Q: The target is a cupin from Francisella adeliensis, with this sequence: MASNTIQNKSQEKIFDINPENSDEEVFKELYASKNVTIEKILSYGQTTPSNEPYIQDHDEWVLIVEGSAKLKLDDKEYSLTKGESLFVPKNVKHWVTYTENPTIWLAVHIKD

The starting binder is a nanobody: EVQLVESGGGLVQAGGSLRLSCVASGIDISKYRQAWYRQPPGNERDWVATIRGRSLSYADSVKGRFTVSRDNAKNTLYLQMNSLEPEDTATYYCWDRKHKIWGQGTLVTVSS

Here is the predicted structure of the unmutated complex.
């Protein structure tokens, strides 16, 4: 008797949002493997403090599913609206400088 | 009841390593950003590192030596501290920004 143990995470509706005006972003892991993590991010106007830039040793690709946002990569700022994506290379400082309330992101994290 | 409990502090010689743990109860830390802070003797609390989903941010003074991580199954935040210096001596706290909750702290002493 063979048991197939492939399990998907619970089916997340990508367009579902939590109540608006949340005071913090909400994260939901959609998929994880050794080298790849996919997560849904809900932002409600939050930004990255200017003195606390993110920098990580893995590549990231982000997609705006709903709403809009701005990201600064080193000295260049990118404005993204629904359907637009951005590649965030490893070891590059980045900030989220603006999010619309609400904004839904899909983020793919790729580690060698 | 929301609680954060740090552990893993102690006395270590310069150049050594320690791993701190912050066990959370009453909240799901995978849903929100988490941070480590430290308070050197006689000084204010200083930001050390933030984990926001899969994105990481580090203070310049610890970059390359410290690594923040999370084990969602254990609801536990970690801080791996390598190449410790006497200037790293402090009480280390985890911080949950969503609930505005500090842990009780764990003391790290680095001898020269």
């Amino acid at each position: 008797m063979a048991s197939n143990t492939i399990q998907n995470k619970s089916q997340e509706k990508i367009f579902d949002i939590n109540p608006e005006n949340s005071d913090e972003e909400v994260f939901k892991e959609l998929y994880a493997s050794k080298n790849v993590t996919i997560e849904k991010i809900l932002s409600y106007g939050q930004t990255t403090p200017s003195n606390e830039p993110y920098i990580q040793d893995h590549d990231e690709w982000v997609l705006i599913v709903e709403g809009s946002a701005k990201l600064k990569l080193d000295d260049k700022e990118y404005s993204l609206t629904k359907g637009e994506s951005l590649f965030v290379p490893k070891n590059v400082k980045h900030w989220v400088t603006y999010t619309e309330n609400p904004t839904i992101w899909l983020a793919v994290h790729i580690k060698d | 009841e929301v609680q954060l409990v740090e552990s893993g502090g102690g006395l270590v010689q310069a150049g050594g390593s320690l791993r701190l743990s912050c066990v959370a109860s009453g909240i799901d830390i995978s849903k929100y950003r988490q941070a480590w802070y430290r308070q050197p003797p006689g000084n204010e609390r200083d930001w050390v590192a933030t984990i926001r989903g899969r994105s990481l941010s580090y203070a310049d003074s610890v970059k390359g030596r410290f690594t923040v991580s999370r084990d969602n199954a254990k609801n536990t935040l970690y801080l791996q501290m390598n190449s410790l210096e006497p200037e790293d001596t402090a009480t280390y706290y985890c911080w949950d920004r969503k609930h505005k909750i500090w842990g009780q702290g764990t003391l790290v002493t680095v001898s020269s």

How does it sit on the target?

A: The structures here are computed, and every outcome comes from predicted interface scores, not measured affinities. Numbering runs sequentially along each chain, without an antibody scheme.

The binder meets an acidic surface with basic side chains. Arg33 in CDR1 pairs with target Glu24 and Glu25, while Arg97 and Lys98 in CDR3 pair with target Glu24 and Asp23. In CDR2, Arg52 and Arg54 reach target Glu25 and Glu29, and Ser55 and Ser57 rest on target Tyr54. Binder Lys31 and Leu56 make backbone hydrogen bonds to target Phe27 and Ile55, and framework Trp47 lies against target Glu52.

Q: What does Ser55Asp + Arg97Gly do?

A: It brings a large predicted gain and becomes the incumbent, the design that further swaps build on. Binder Asp55 stays against target Tyr54 and adds a hydrogen bond to target Gln56, despite the like charge of target Glu60 nearby. Gly97 gives up the salt bridge to target Glu24, but binder Lys100 takes over that partner. Neither swap can be credited alone.

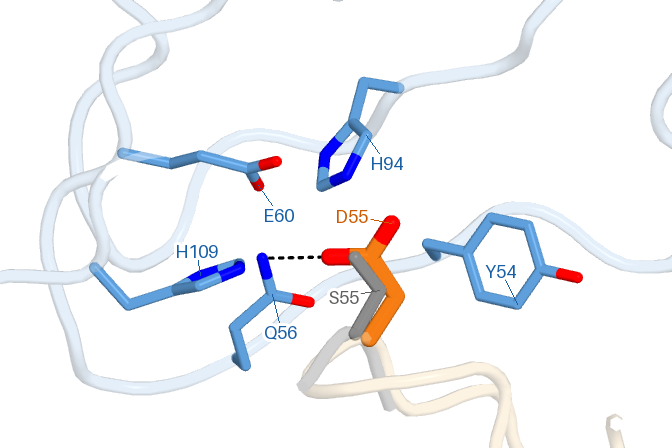
Ser55Asp is shown with target Tyr54, Gln56, Glu60 and His94, with the old side chain gray, the new one orange and target residues blue. Only one of the repeated predictions is pictured each time, with dashes for its possible hydrogen bonds; the text goes by what most predictions agree on, which may be fewer bonds.

Q: And Ser30Gly, in CDR1?

A: The mutant scores level with the incumbent, so the serine stays. Either residue only grazes target Phe27, which suggests that the hydroxyl contributes little to the interface.

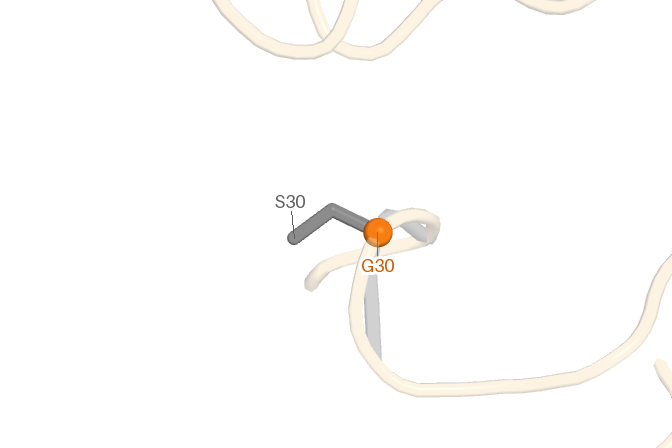
Ser30Gly is shown with no target residue near enough to draw.

Q: How does Ser57Arg fare in CDR2?

A: Predicted affinity falls sharply, and the swap is dropped. Binder Ser57 hydrogen-bonds to the backbone of target Glu52 and Pro53. Arginine keeps the first bond and adds a salt bridge to that glutamate, but loses the second, and binder Lys100 parts from target Glu24. The bulk may cost more here than a matching charge repays.

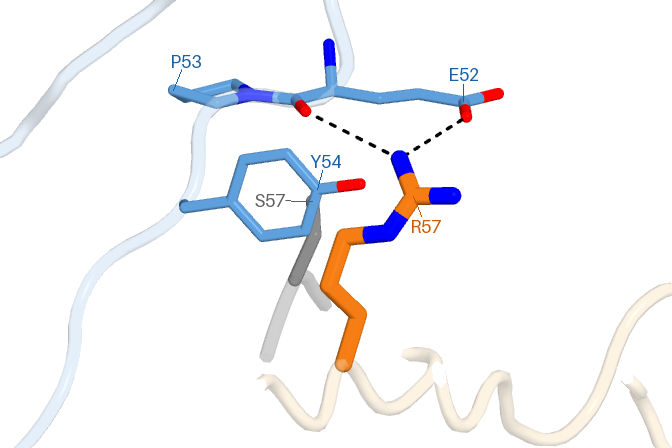
Ser57Arg is shown beside target Glu52, Pro53 and Tyr54.

Q: What about Tyr32Arg, in CDR1?

A: It scores far below the incumbent. Both side chains only brush the target stretch from Glu24 to Phe27. Elsewhere, binder Lys98 settles against target Glu24 and binder Lys63 moves away from target Lys93, so the contacts do not explain the loss. Perhaps the tyrosine supports the shape of its own loop.

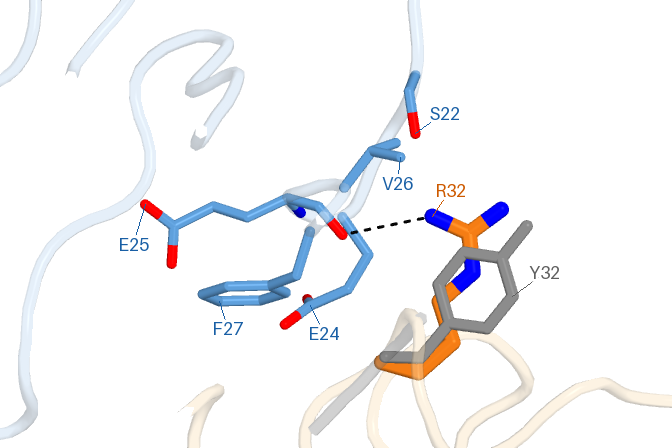
Tyr32Arg is shown with target Glu24, Glu25, Val26 and Phe27.

Q: What happens with Leu56Phe, in CDR2?

A: Predicted binding is essentially unchanged, and leucine is retained. Phenylalanine keeps the backbone pairing with target Ile55 and still leans on target Gln56, though without leucine's backbone hydrogen bond to it. Binder Asp55 trades its bond to target Gln56 for one to target His94. There seems to be room for a ring, but no reward.

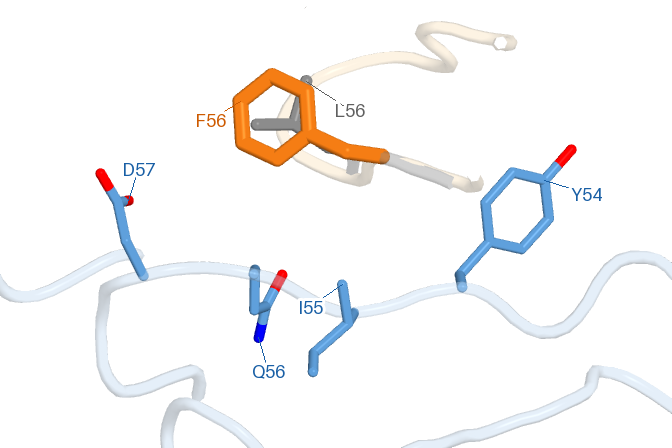
Leu56Phe is shown near target Tyr54, Ile55 and Gln56.

Q: And Tyr32Gly + Gly53Ile, across CDR1 and CDR2?

A: The pair is predicted to bind far worse. In the incumbent, both residues touch the target only lightly, with Gly53 near target Phe27 and Glu39. The mutant cannot be placed reliably, so its contacts are unknown. Losing the ring could loosen CDR1, isoleucine could crowd CDR2, or both.

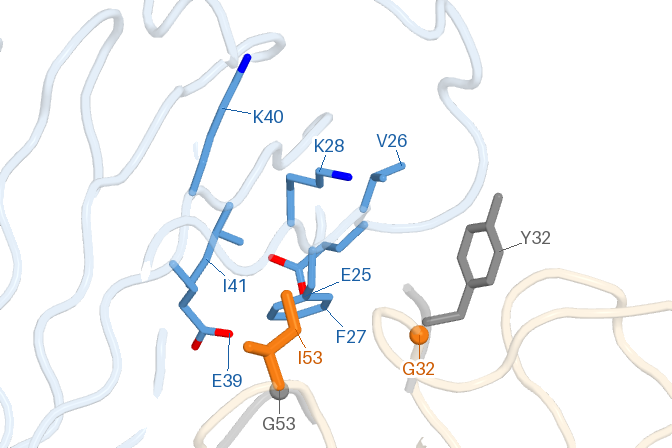
Tyr32Gly + Gly53Ile is laid onto the incumbent's pose, near target Glu25, Phe27, Glu39 and Ile41.

Q: What comes of Tyr32Leu + Arg52Leu?

A: A large predicted loss, with no dependable binding pose. Binder Arg52 normally forms a salt bridge with target Glu25 and lies against the rings of target Phe27 and Tyr54. Leucine cannot supply that charge, but with binder Tyr32 also replaced, the blame cannot be divided.

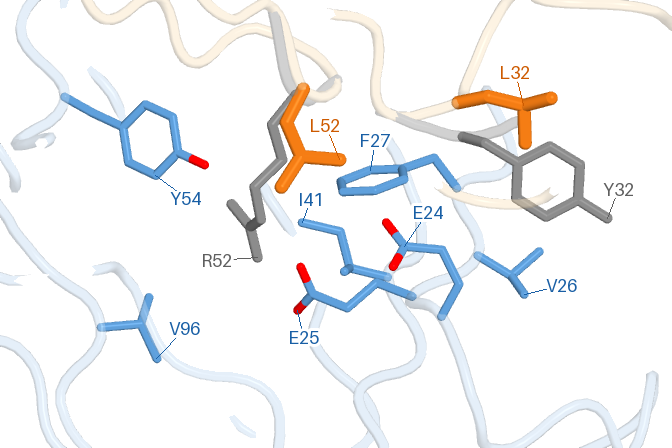
Tyr32Leu + Arg52Leu is overlaid on the incumbent's pose, with target Glu25, Phe27 and Tyr54.

Q: How about Tyr58Arg + Lys98Arg, in CDR2 and CDR3?

A: This mutant scores about the same as the incumbent and is not adopted. Neither residue at binder position 58 holds a steady target contact. Binder Lys98 hydrogen-bonds to target Asn21 and pairs with target Asp23, whereas Arg98 simply rests on the asparagine. Binder Ser57 also loses its bonds to the target backbone, while binder Lys63 leaves the like charge of target Lys93. These changes may be minor or may offset one another.

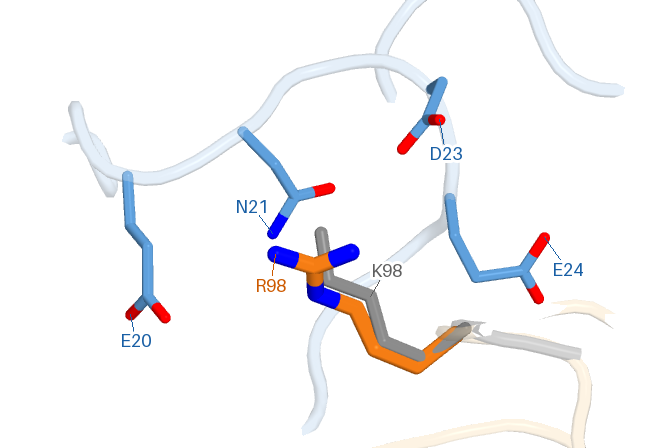
Lys98Arg is shown with target Asn21, Asp23 and Glu24.

Q: What does Arg54Gly do in CDR2?

A: It is predicted to boost binding, and this mutant becomes the incumbent. The arginine's salt bridge to target Glu29 goes, along with its packing against target Thr37 and His109. Instead, Gly54 makes a backbone hydrogen bond to target Glu39, and binder Asp55 gains a bond to target His94. Removing the long side chain plausibly lets the loop seat more closely.

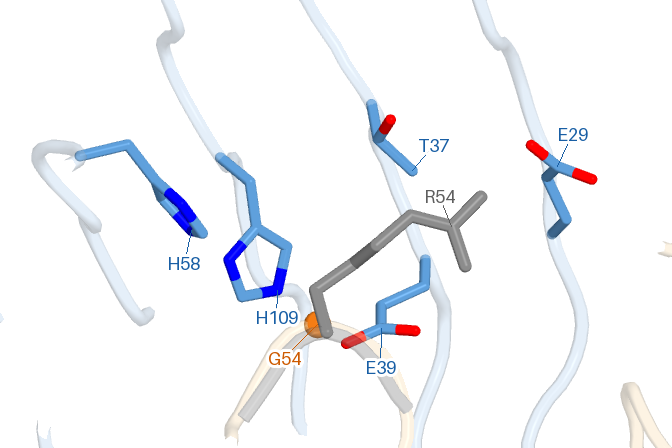
Arg54Gly is shown among target Glu29, Thr37, Glu39 and His109.

Q: And Leu56Ile?

A: Predicted affinity falls, so leucine stays. Isoleucine preserves the backbone pairing with target Ile55 but loses both the packing and the hydrogen bond with target Gln56. Binder Ser57 also lets go of the backbone of target Glu52 and Pro53. Isoleucine branches right beside the main chain, which may disturb this segment in a way that leucine and phenylalanine do not.

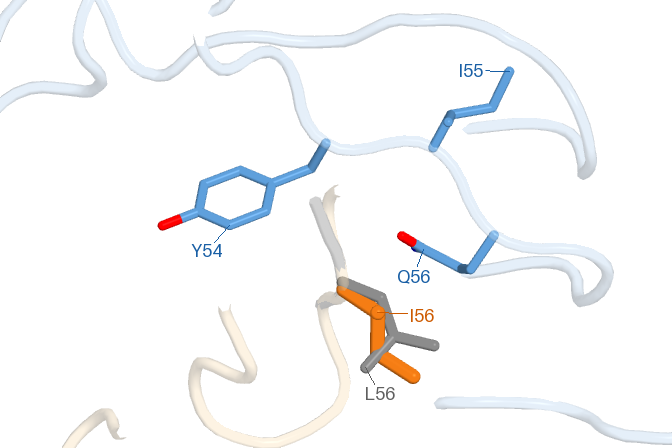
Leu56Ile is shown beside target Tyr54, Ile55 and Gln56.

Q: Where does Gly54Val + Leu56Thr land?

A: It scores below the incumbent. Binder Val54 packs against target Thr37, Glu39 and His109 in place of glycine's backbone bond. Binder Thr56 hydrogen-bonds to target Gln56 but loses the pairing with target Ile55. Binder Asp55 loses its bonds to target Gln56 and His94, and binder Ser57 its bond to target Glu52. Threonine branches as isoleucine does, which fits the same explanation, though valine could also be responsible.

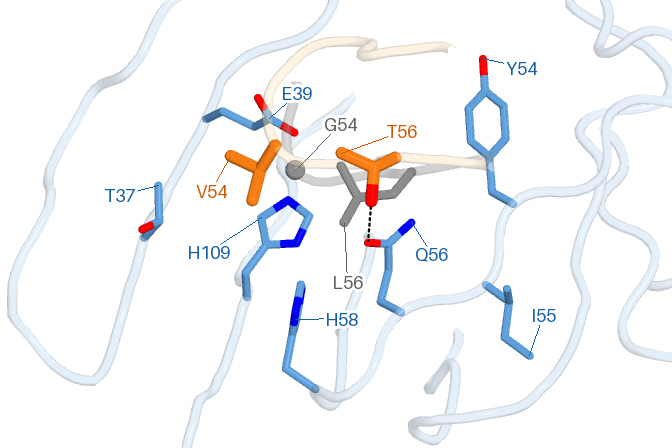
Gly54Val + Leu56Thr is shown with target Thr37, Glu39, Ile55, Gln56 and His109.

Q: What about Arg52Trp?

A: That swap is predicted to diminish binding greatly, leaving no trustworthy pose. Tryptophan could in principle pack against target Phe27 and Tyr54, but it cannot replace the salt bridge to target Glu25. Arginine probably suits this spot because it offers both a positive charge and a flat group that lies well against rings.

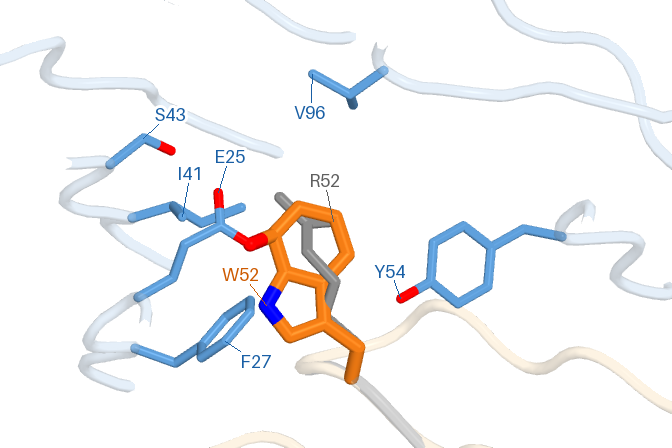
Arg52Trp is shown among target Glu25, Phe27, Ile41 and Tyr54.

Q: And Gly53Gln + Ser57Leu?

A: The mutant scores far below the incumbent, and its placement is too uncertain to read contacts from. Leucine lacks the hydroxyl that binder Ser57 offers the target backbone, and glutamine adds bulk near target Phe27 and Glu39. Either could account for the result.

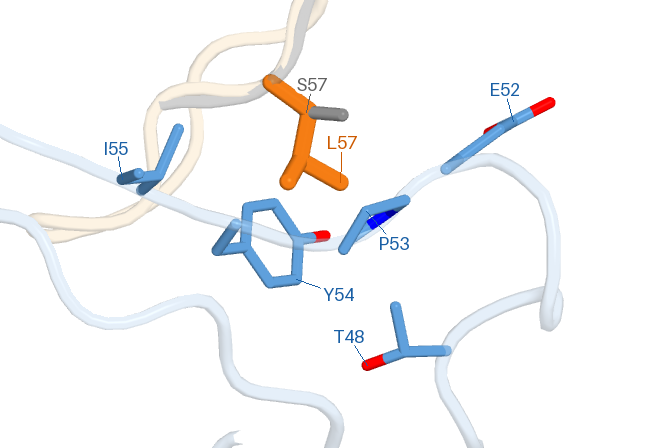
Ser57Leu is laid onto the incumbent's pose, beside target Glu52, Pro53 and Tyr54.

Q: What does Gly53Arg do by itself?

A: Predicted affinity drops steeply, and no reliable pose emerges. Binder Gly53 only skims target Phe27 and Glu39, yet every mutant replacing it fares badly, and this one isolates the position. The loop probably needs glycine's small size or its freedom of backbone angles.

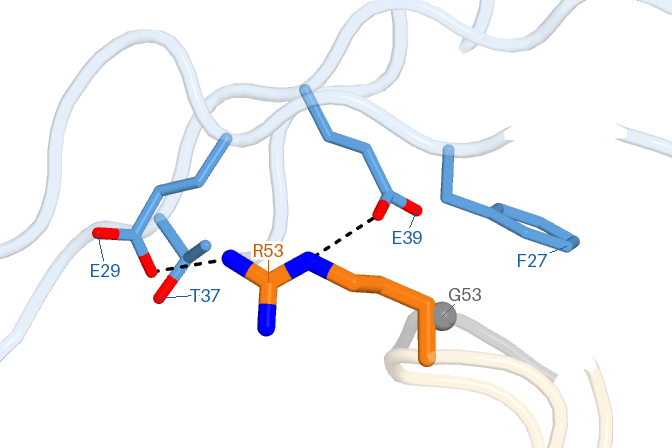
Gly53Arg is shown with target Phe27, Glu29, Thr37 and Glu39.

Q: How does Ser57Gly fare?

A: It is predicted to bind better and takes over as the incumbent. Glycine gives up serine's hydrogen bonds and only brushes target Pro53, Tyr54 and Ile55. The new contacts come from the binder's framework, where Tyr37 hydrogen-bonds to target Glu52 and Trp47 packs against target Asn51 and Pro53. Removing the side chain seems to let this target loop approach the body of the nanobody.

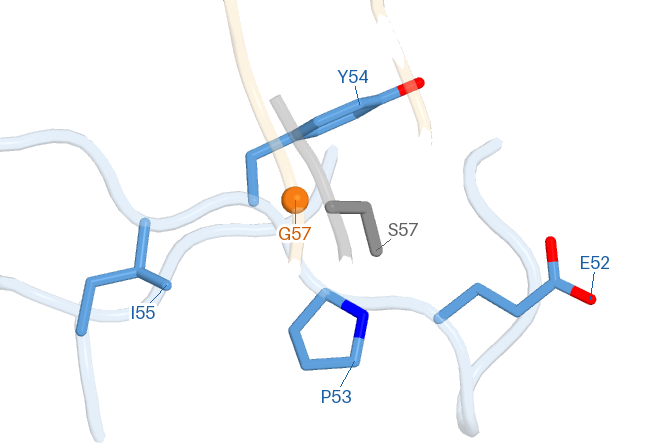
Ser57Gly is shown beside target Glu52, Pro53, Tyr54 and Ile55.

Q: And Gly57Leu?

A: The predicted loss is large, so glycine stays. Leucine packs against target Pro53 and Tyr54, but the contacts just gained by binder Tyr37 and Trp47 disappear. Like arginine at this position, it probably acts as a wedge.

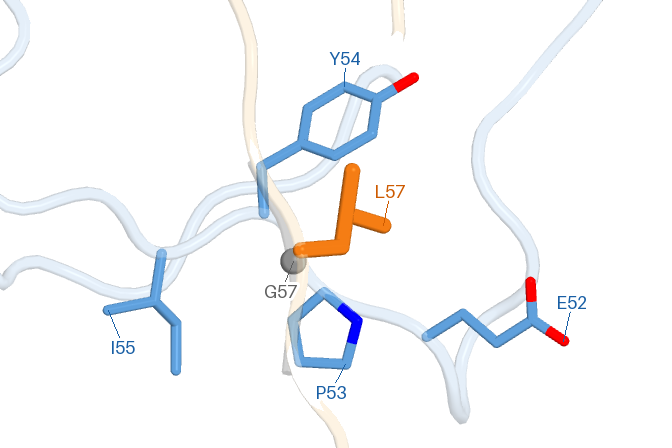
Gly57Leu is shown with target Glu52, Pro53, Tyr54 and Ile55.

Q: What happens with Tyr58Ser?

A: Predicted affinity holds about steady, and the incumbent stands. Binder Tyr58 grazes target Pro53 and Ile55, and serine only the proline. Binder Lys63 also loses its packing on target Ile55, at no evident cost.

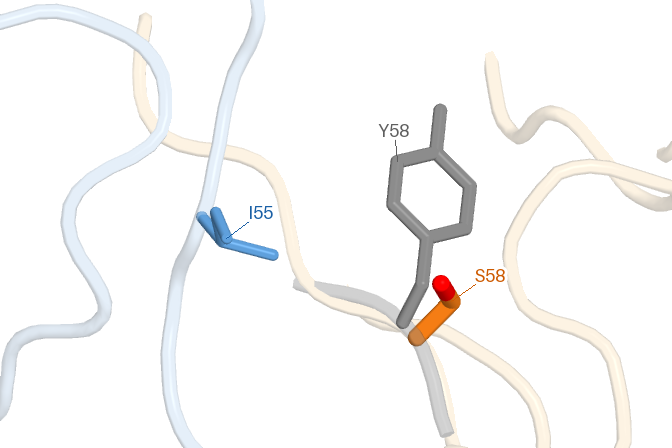
Tyr58Ser is shown near target Ile55.

Q: Which design is best overall?

A: The one carrying Arg54Gly + Ser55Asp + Ser57Gly + Arg97Gly. It scores far above the start, and its interface is predicted with confidence. Its sequence is: EVQLVESGGGLVQAGGSLRLSCVASGIDISKYRQAWYRQPPGNERDWVATIRGGDLGYADSVKGRFTVSRDNAKNTLYLQMNSLEPEDTATYYCWDGKHKIWGQGTLVTVSS

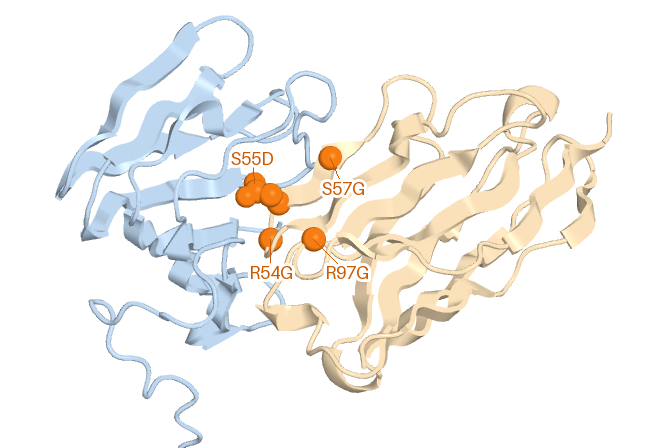
The whole final complex is shown with the target pale blue, the binder pale orange and the side chains that differ from the start as orange spheres.

Q: So what does this target want from a binder?

A: The predictions favor positive charges facing target Asp23, Glu24 and Glu25, supplied by binder Arg33, Arg52, Lys98 and Lys100. Arg52 has the clearest support, and it also lies against target Phe27 and Tyr54. Backbone bonds from binder Lys31 and Leu56 hold target Phe27 and Ile55, framework Tyr37 and Trp47 meet the target loop around Glu52, and framework Asp60 pairs with target Lys93.

In the binder's CDR2, they favor glycine at 53, 54 and 57, and leucine or phenylalanine at 56. Binder Asp55 bonds to target Gln56 and His94, although its benefit is never separated from that of Arg97Gly. Binder positions 30 and 58 tolerate the swaps tried.

They disfavor replacing binder Tyr32 or Arg52, adding bulk at 53 or 57, and branching next to the backbone at 56. Even on this acidic surface, a close fit of CDR2 appears to do more for predicted binding than an extra salt bridge.